# Antibody Fv variants against the RRM domain of mitochondrial escape protein 2

The target is the RRM domain of mitochondrial escape protein 2 from Chaetomium globosum. Its binding site spans a pair of helices, a strand rich in hydrophobic residues, and the neighboring strands and loops.

Target sequence: SRLKIEFVPAKNSEPPTELSQESLYSLFRRYGKISDITSQAPDSKVLPKFAYVDFVLVRDAILARNCIHGFVLQEEGSKSLTRLRLSYEQR

Starting Fv: VH: QVQLVQSGAEVKKPGASVKVSCKAFGYTFTDYAFHWVRQAPGQGLEWVGWINFEPGVKNYAQKFQGRVTMTRDTSISTAYMELSRLRSDDTAVYYCARLKPSRVEEVIWGQGTMVTVSS VL: DIQMTQSPSSVSASVGDRVTIACRASESTLGVKNWYQQRPGKAPQLLIYALSELQSGVPSRFSGSGSGTDFTLTINSLQPEDFATYYCQQLYLWLMTFGGGTKLEIK

The two are predicted to dock like this:
């Protein structure tokens, strides 16, 4: 029931903006109960940047991915756009 | 060079149905979504619904649930919107708009289709 | 359910004037905030996307800004071709929401 959310470029020549944990919660909570949200360490050099969203129920994770994957979003106060790439994380 | 061409004006009686087409020229029908937006005379823009090209998910505005059907035919690069049980307040220009999810600035609008519903 | 409220609903102005149009969303979202221009009898045309980015071919006298639920369109030094109706718009996932429009008229 863990989704991996990658923050990939949505606009030519500009790097994507990571979504905050508050924004991730706000976006994903409508699809079901969230048990955890995990961000990369601040100094991580792994690209693309990513986060995990863990749902209590697997079917809620499936619904969330189907509704959100591939869309472009804009963090509050940011000029930058981010396209979300969602995948299921194996346990 | 991409162009969306919509079908011609329609005049219908209350209770009938109308099917408006939106044909894309100048590209292969791919990872795009088609939105339908209407505008009654002298009024603002009103979203009707959406269909994506892959995997074919559709969502309609609540106001139109049960009366609208959106489809696509990839072999002729054409999207369709059918509205049934027409009422006089469905009189409007109906626009299709093509959006690329990864490039929000890449939006193309059709020329609009006037649908008139009168007794 | 997101509502977009534009003000004013109409404005009368002269060539050379500066005009500001406001848009307020009923709640804060991660939707992309855009502005459209529509001339009578024509399809809407994207003017500004992502709050402040000018669409290709749009003159620099147009600008957009905002944060949270409030965003604005500003036109500096109005030209005759700018008299049209302007719509704010939000694209939140598959959901497309328009403001009520602002008609900009010649004084």
């Amino acid at each position: 029931s863990r989704l991996k959310i990658e923050f990939v470029p949505a606009k030519n020549s500009e790097p994507p903006t990571e979504l905050s944990q508050e924004s991730l919660y706000s976006l994903f909570r409508r699809y079901g109960k969230i048990s955890d949200i995990t961000s990369q360490a601040p100094d991580s050099k792994v690209l693309p940047k990513f986060a995990y969203v863990d749902f209590v129920l697997v079917r809620d994770a499936i619904l969330a991915r189907n509704c959100i994957h591939g869309f472009v979003l804009q963090e509050e106060g940011s000029k930058s756009l981010t396209r979300l790439r969602l995948s299921y994380e194996q346990r | 060079q991409v162009q969306l061409v919509q079908s011609g004006a329609e005049v219908k009686k209350p209770g009938a149905s109308v099917k408006v087409s939106c044909k894309a020229f100048g590209y292969t029908f791919t990872d795009y979504a088609f939105h339908w937006v209407r505008q009654a005379p002298g009024q603002g823009l009103e979203w009707v619904g959406w269909i994506n090209f892959e995997p074919g998910v559709k969502n309609y505005a609540q106001k139109f649930q049960g009366r609208v059907t959106m489809t696509r035919d990839t072999s002729i690069s054409t999207a369709y919107m059918e509205l049934s049980r027409l009422r006089s307040d469905d009189t409007a220009v109906y626009y299709c708009a093509r959006l690329k999810p990864s490039r929000v600035e890449e939006v193309i609008w059709g020329q609009g289709t006037m649908v008139t519903v009168s007794s | 359910d997101i509502q977009m409220t534009q003000s004013p609903s109409s404005v009368s102005a002269s060539v050379g004037d500066r005009v500001t149009i406001a848009c307020r969303a009923s709640e804060s979202t991660l939707g992309v905030k855009n502005w459209y221009q529509q001339r009578p009898g024509k399809a809407p045309q994207l003017l500004i996307y992502a709050l402040s980015e000018l669409q290709s071919g749009v003159p620099s006298r147009f600008s957009g800004s905002g944060s949270g639920t409030d965003f604005t369109l500003t036109i500096n030094s109005l030209q005759p071709e700018d008299f049209a109706t302007y719509y704010c718009q939000q694209l939140y996932l598959w959901l497309m929401t328009f403001g009520g429009g602002t008609k900009l008229e010649i004084k």

Numbering is sequential along each chain. Antibody residues carry the label VH or VL, and unlabeled residues belong to the target. Structures and binding effects are all computed, and none has been tested by experiment. Each step is compared with the parent sequence, meaning the best design up to that point.

1. Predicted affinity for the VH N52L variant drops sharply. The original asparagine, in CDR-H2, has no steady contact with the target, yet with leucine the Fv cannot be placed reliably. No lost contact explains this, though the position may be ill suited to a purely hydrophobic side chain. The starting Fv remains the parent sequence.

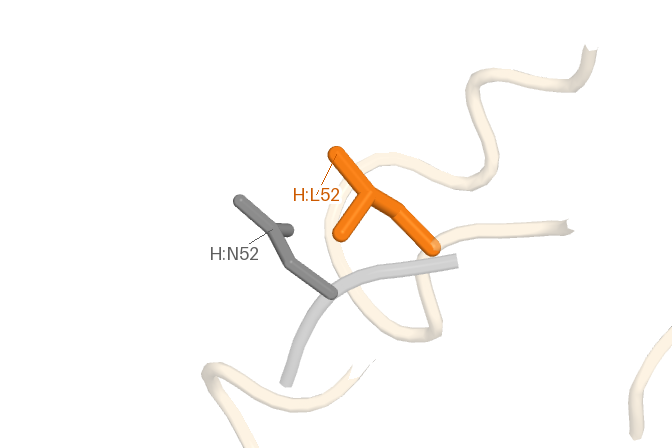
VH N52L, with the old side chain gray and the new one orange; target residues, blue in close-ups, are too distant to appear here. These views use one predicted model apiece and draw its polar contacts as dashes; the text goes by what most predictions agree on, which may be fewer bonds.

2. Here VL L30H raises predicted binding. In CDR-L1, leucine rests against target S23, L73 and E75 and forms a backbone-to-backbone hydrogen bond with Q74. Histidine keeps that bond and the L73 contact, touches T17 and hydrogen bonds to E75, so a ring that can both pack and bond may suit this partly polar patch. The pose also shifts: VH V57 meets C67, VH P101 meets F71 and VH N59 bonds to R30, while VH V104 leaves V72, VL V32 leaves L73 and VL Y92 leaves L27. The change is carried forward.

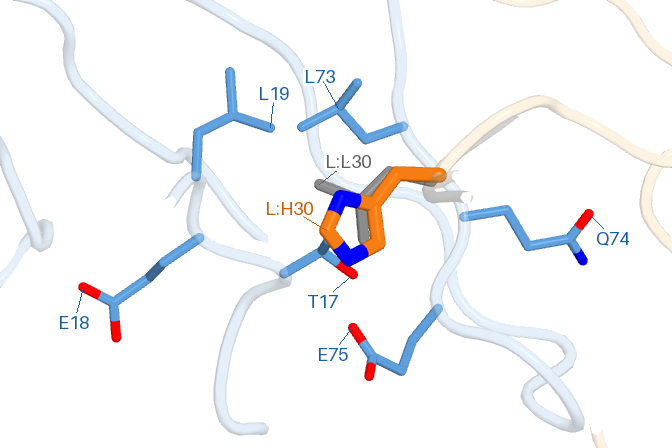
VL L30H beside target T17, L73, Q74 and E75, with the old binder laid onto the new pose.

3. Think of VL G31S as a neutral change for predicted binding. Glycine and serine both only graze Q74 from CDR-L1, so the added hydroxyl appears to find no partner on the target. The parent sequence keeps glycine.

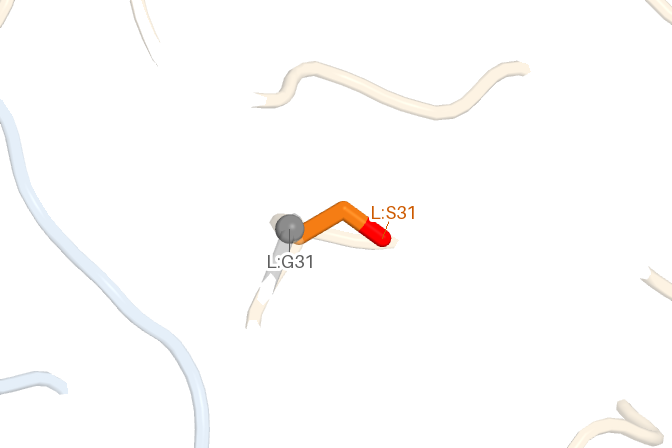
VL G31S, with no target residue near enough to be drawn.

4. VH N59G with VL Y92V vs. the parent sequence: predicted to be much weaker. In the parent, VH N59 in CDR-H2 hydrogen bonds to R30, and VL Y92 in CDR-L3 lies against L73. The variant has no dependable pose. Glycine removes the bonding side chain and valine has less reach than tyrosine, so either could be responsible. Neither is kept.

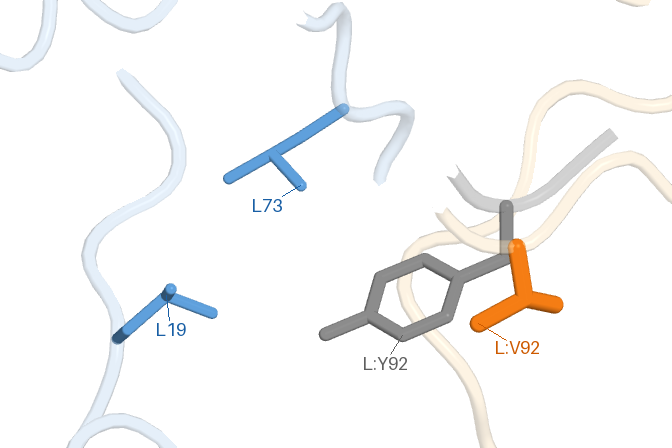
VL Y92V with target L19 and L73.

5. Consider VH S102V. It hurts predicted binding to the target. This CDR-H3 residue trades a backbone-to-backbone hydrogen bond with G70 for packing against V72 and R83. Elsewhere, VL E53 gains a salt bridge to K79 and VL T29 loses a backbone hydrogen bond to E76. The added packing apparently does not repay what is disturbed, and serine stays.

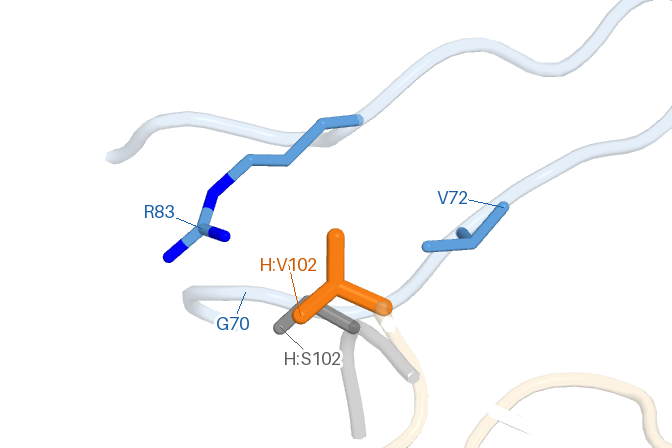
VH S102V with target G70, V72 and R83.

6. Predicted affinity for the variant with VH P55Y and VH P101L goes up. In CDR-H2, tyrosine retains proline's contact with N66 and adds a hydrogen bond to R65. In CDR-H3, leucine sits against F71, as proline does. VH V57 also gains contact with N66 and VL E53 forms a salt bridge with K79, while the bonds from VH N59 to R30 and VL T29 to E76 disappear. Tyrosine's reach and leucine's hydrophobic bulk are both plausible contributors, but this step cannot separate them. Both enter the parent sequence.

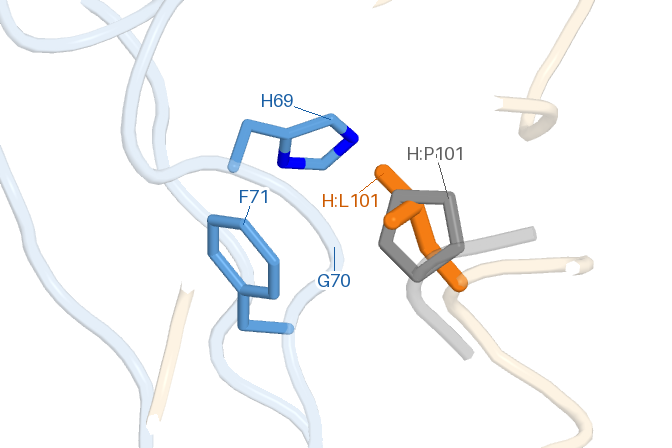
VH P101L with target H69, G70 and F71.

7. Here VL Y92R greatly lowers predicted binding. The parent's tyrosine only brushes L19 and L73, but arginine leaves the complex without a reliable pose. A positive charge is probably unwelcome beside two leucines, even where existing contact is light. Tyrosine is retained.

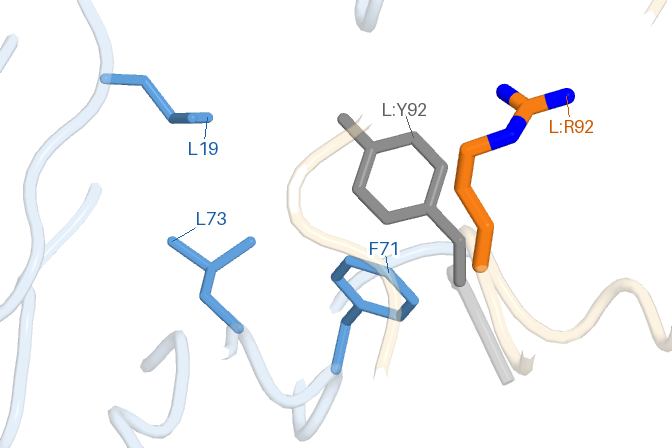
VL Y92R with target L19, F71 and L73.

8. Think of VH S102V with VL E53R as a large downgrade to predicted binding. Valine leans on R83, where serine only skims G70, V72 and R83. In CDR-L2, arginine replaces glutamate's packing and salt bridge at K79 with a hydrogen bond to that lysine's backbone. Valine alone does less harm on an earlier parent in step 5, suggesting that a positive charge near the lysine adds to the cost. Both changes are dropped.

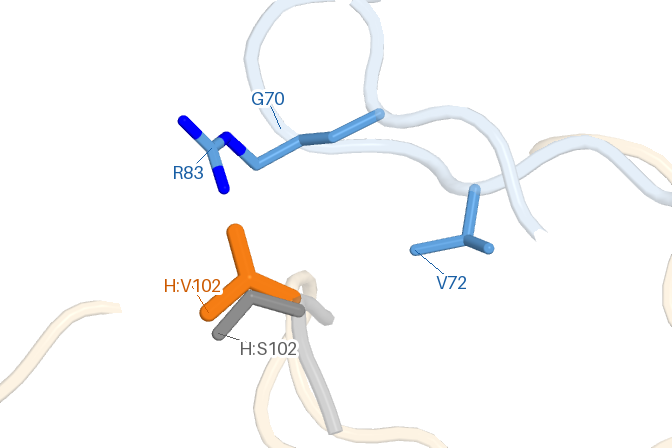
VH S102V from the paired change, with target G70, V72 and R83.

9. VL K33R with VL L93I vs. the parent sequence: predicted to be weaker. In CDR-L1, arginine preserves the backbone hydrogen bond to Q74, adds bonds to the backbone of Q74 and E75, and packs against Q74 and E76. In CDR-L3, isoleucine touches L27 and F71, as leucine does. However, VL W94 loses I68 and VL E53 stops packing against K79. Disturbed packing may outweigh the new bonds, though neither change is isolated. The parent sequence stands.

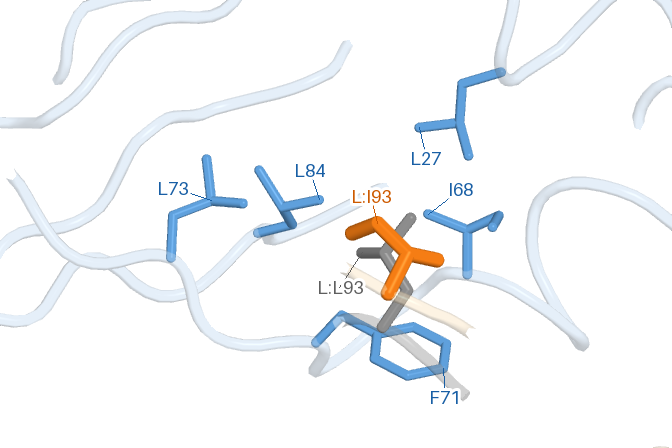
VL L93I with target L27, I68, F71, L73 and L84.

10. Take VH Y55S. It badly hurts predicted binding. Tyrosine's hydrogen bond to R65 and packing against N66 both vanish, serine makes no lasting contact, and VL W94 loses L27. Both side chains carry a hydroxyl, so the ring probably matters for its packing surface and for spanning the distance to the helix. Tyrosine stays.

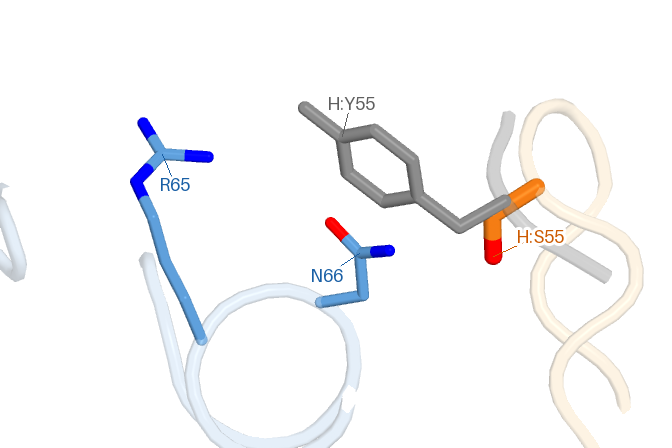
VH Y55S with target R65 and N66.

11. Predicted affinity for the variant with VH S102L and VL A50T falls steeply. Leucine presses against V72 and R83, which serine scarcely reaches. In CDR-L2, threonine keeps alanine's backbone bond to Q74 and contact with L81, and adds K79. VH N59 also regains its bond to R30. These gains do not explain the result, although crowding by either larger side chain is possible. Neither change is kept.

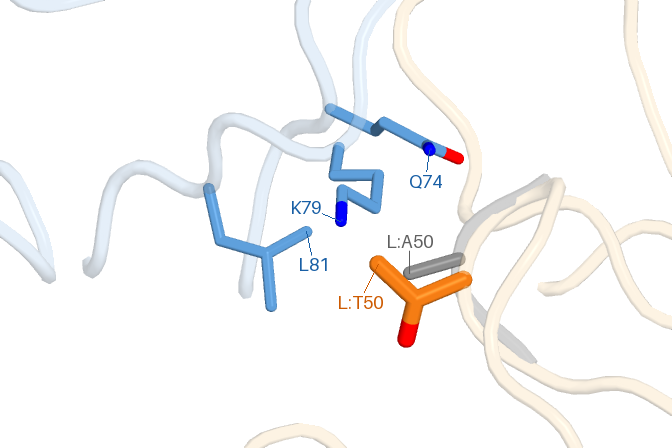
VL A50T with target Q74, K79 and L81.

12. Here VL V32S with VL S52D sharply lowers predicted binding. In the parent, the CDR-L1 valine covers V72 and L81, while the CDR-L2 serine only grazes K79. No trustworthy pose emerges for the variant. Removing hydrophobic cover from the strands is a plausible cause, but the new aspartate could also contribute. The parent sequence is unchanged.

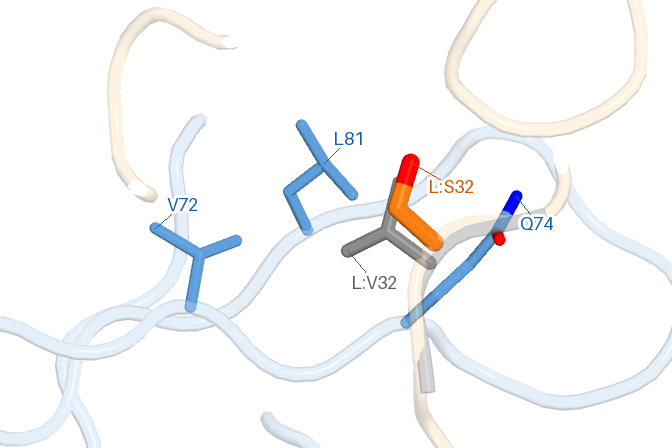
VL V32S near target V72, Q74 and L81, with the variant laid onto the earlier design's pose.

13. Think of VH S102R as a downgrade to predicted binding. Serine's light contacts with G70, V72 and R83 give way to arginine packed against G70. Meanwhile, VH Y55 loses its bond to R65 and VH V57 loses N66. Valine, leucine and arginine at this position all appear in poorer variants, which suggests limited room for anything larger than serine. The change is discarded.

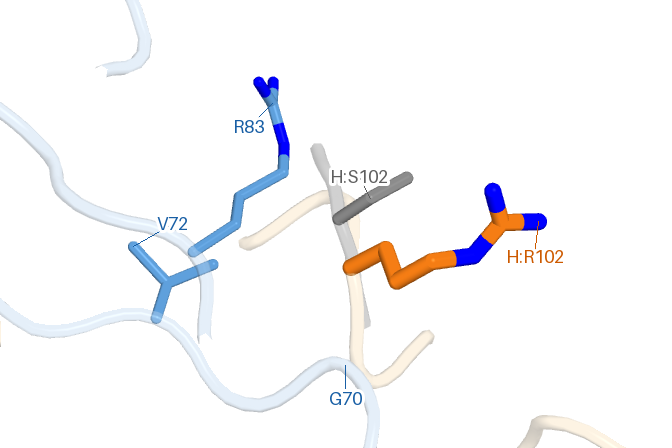
VH S102R with target G70, V72 and R83.

14. VL H30N vs. the parent sequence: predicted to be about equivalent. Asparagine preserves histidine's packing against L73 and its hydrogen bonds with the Q74 backbone, but not the T17 contact. VL Y49 gains a bond to K11, while VL W94 loses L27. A polar side chain able to hydrogen bond seems sufficient here, with or without a ring. Histidine remains in the parent sequence.

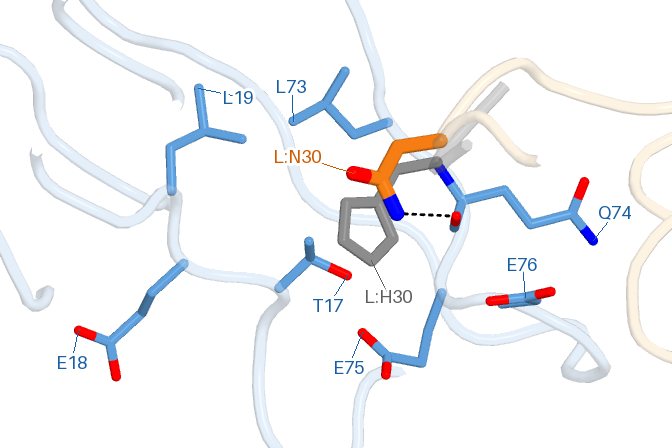
VL H30N with target residues including T17, L73 and Q74.

15. Consider VL G31N with VL S52N. The pair severely hurts predicted binding. The original glycine and serine make only glancing contact with Q74 and K79, respectively, yet the variant has no reliable placement on the target. The contacts offer no explanation, though added bulk or altered loop shape might. Neither change is carried forward.

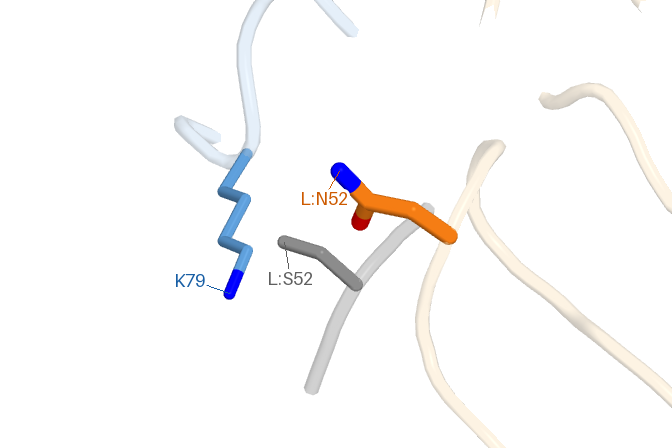
VL S52N with target K79.

16. Predicted affinity for the variant with VL G31L and VL L51T goes far down. In the parent, VL G31 skims Q74 and VL L51, in CDR-L2, rests on the loop residues G77 and S78. The variant's pose is uncertain. Leucine may be too bulky in place of glycine, or threonine may give too little cover to the target loop. Both changes are dropped.

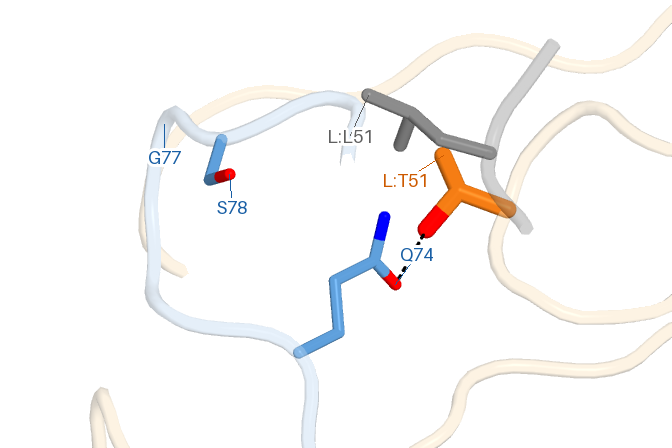
VL L51T with target Q74, G77 and S78.

17. Here VH N52R with VL E53D raises predicted binding. Where asparagine hardly reaches N66, arginine hydrogen bonds to the backbone of N66, C67 and H69. Carbonyl oxygens exposed at the end of a helix are natural partners for its positively charged guanidinium group. The shorter aspartate exchanges glutamate's salt bridge with K79 for one with K11. VH W50 and VL W94 also gain contact with C67, and VH N59 bonds to R30 again. Both changes are kept, and their individual shares are unresolved.

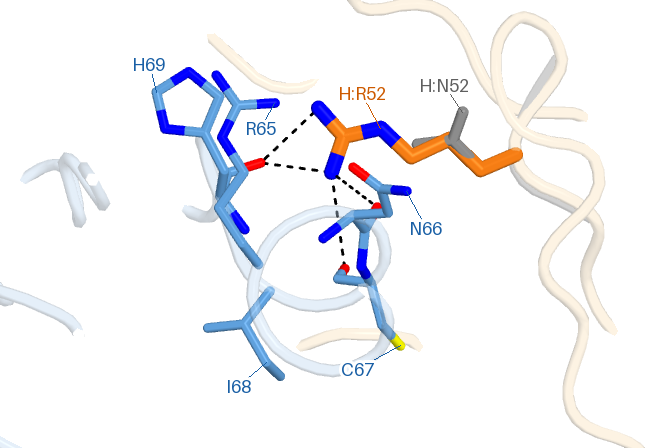
VH N52R with target R65, N66, C67, I68 and H69.

18. Think of VH R52V as a large downgrade to predicted binding. Valine only brushes N66, and the bonds to the target backbone are gone. So are the contacts of VH W50 with C67, VH N59 with R30 and VL Y92 with L73. Together with leucine in step 1, this suggests that the position needs a hydrogen-bonding side chain and tolerates aliphatic ones poorly. Arginine stays.

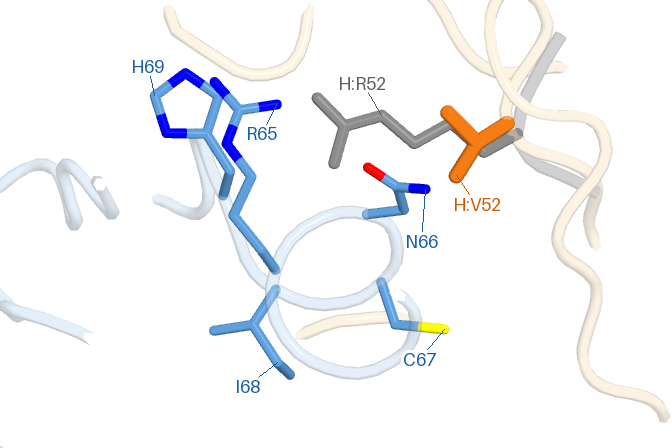
VH R52V with target R65, N66, C67, I68 and H69.

The best design overall is the one from step 17, carrying VH N52R, VH P55Y, VH P101L, VL L30H and VL E53D. It is predicted to bind far better than the starting Fv, and its interface is modeled with confidence.

Final Fv: VH: QVQLVQSGAEVKKPGASVKVSCKAFGYTFTDYAFHWVRQAPGQGLEWVGWIRFEYGVKNYAQKFQGRVTMTRDTSISTAYMELSRLRSDDTAVYYCARLKLSRVEEVIWGQGTMVTVSS VL: DIQMTQSPSSVSASVGDRVTIACRASESTHGVKNWYQQRPGKAPQLLIYALSDLQSGVPSRFSGSGSGTDFTLTINSLQPEDFATYYCQQLYLWLMTFGGGTKLEIK

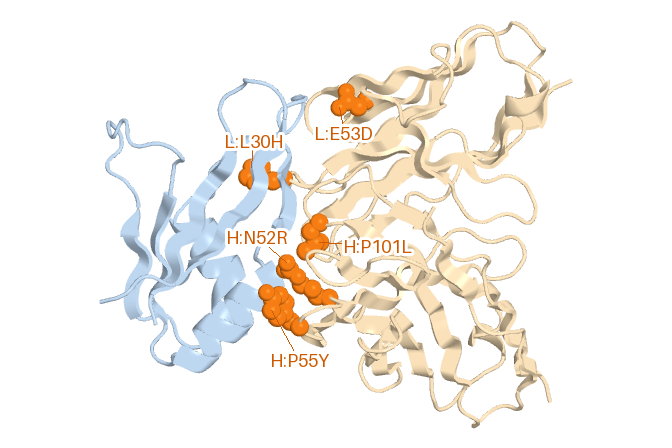
The final complex, with the target pale blue, the binder pale orange and the side chains that differ from the start as orange spheres.

The predictions favor hydrophobic cover over target F71, V72 and L73. VH W50, VH L101, VL L93 and VL W94 surround F71, VH V104 and VL V32 meet V72, and VL Y92 lies against L73. Next to this core, the backbones of VL H30, VL K33 and VL A50 hydrogen bond to Q74.

Around the edge, they favor polar side chains with suitable reach: arginine at VH 52 for the backbone at the helix end, tyrosine at VH 55 for R65 and N66, histidine or asparagine at VL 30, and an acidic residue at VL 53 for K11 or K79. Serine is the best residue tried at VH 102, where it hydrogen bonds to R83 in the final model.

The predictions disfavor aliphatic residues at VH 52, a short side chain at VH 55, larger ones at VH 102 and arginine at VL 92. Paired changes also argue, less directly, against a positive charge at VL 53, added bulk at VL 31, VL 50 or VL 52, and polar replacements at VL 32 or VL 51. Extra contacts alone do not reliably improve predicted binding to this site.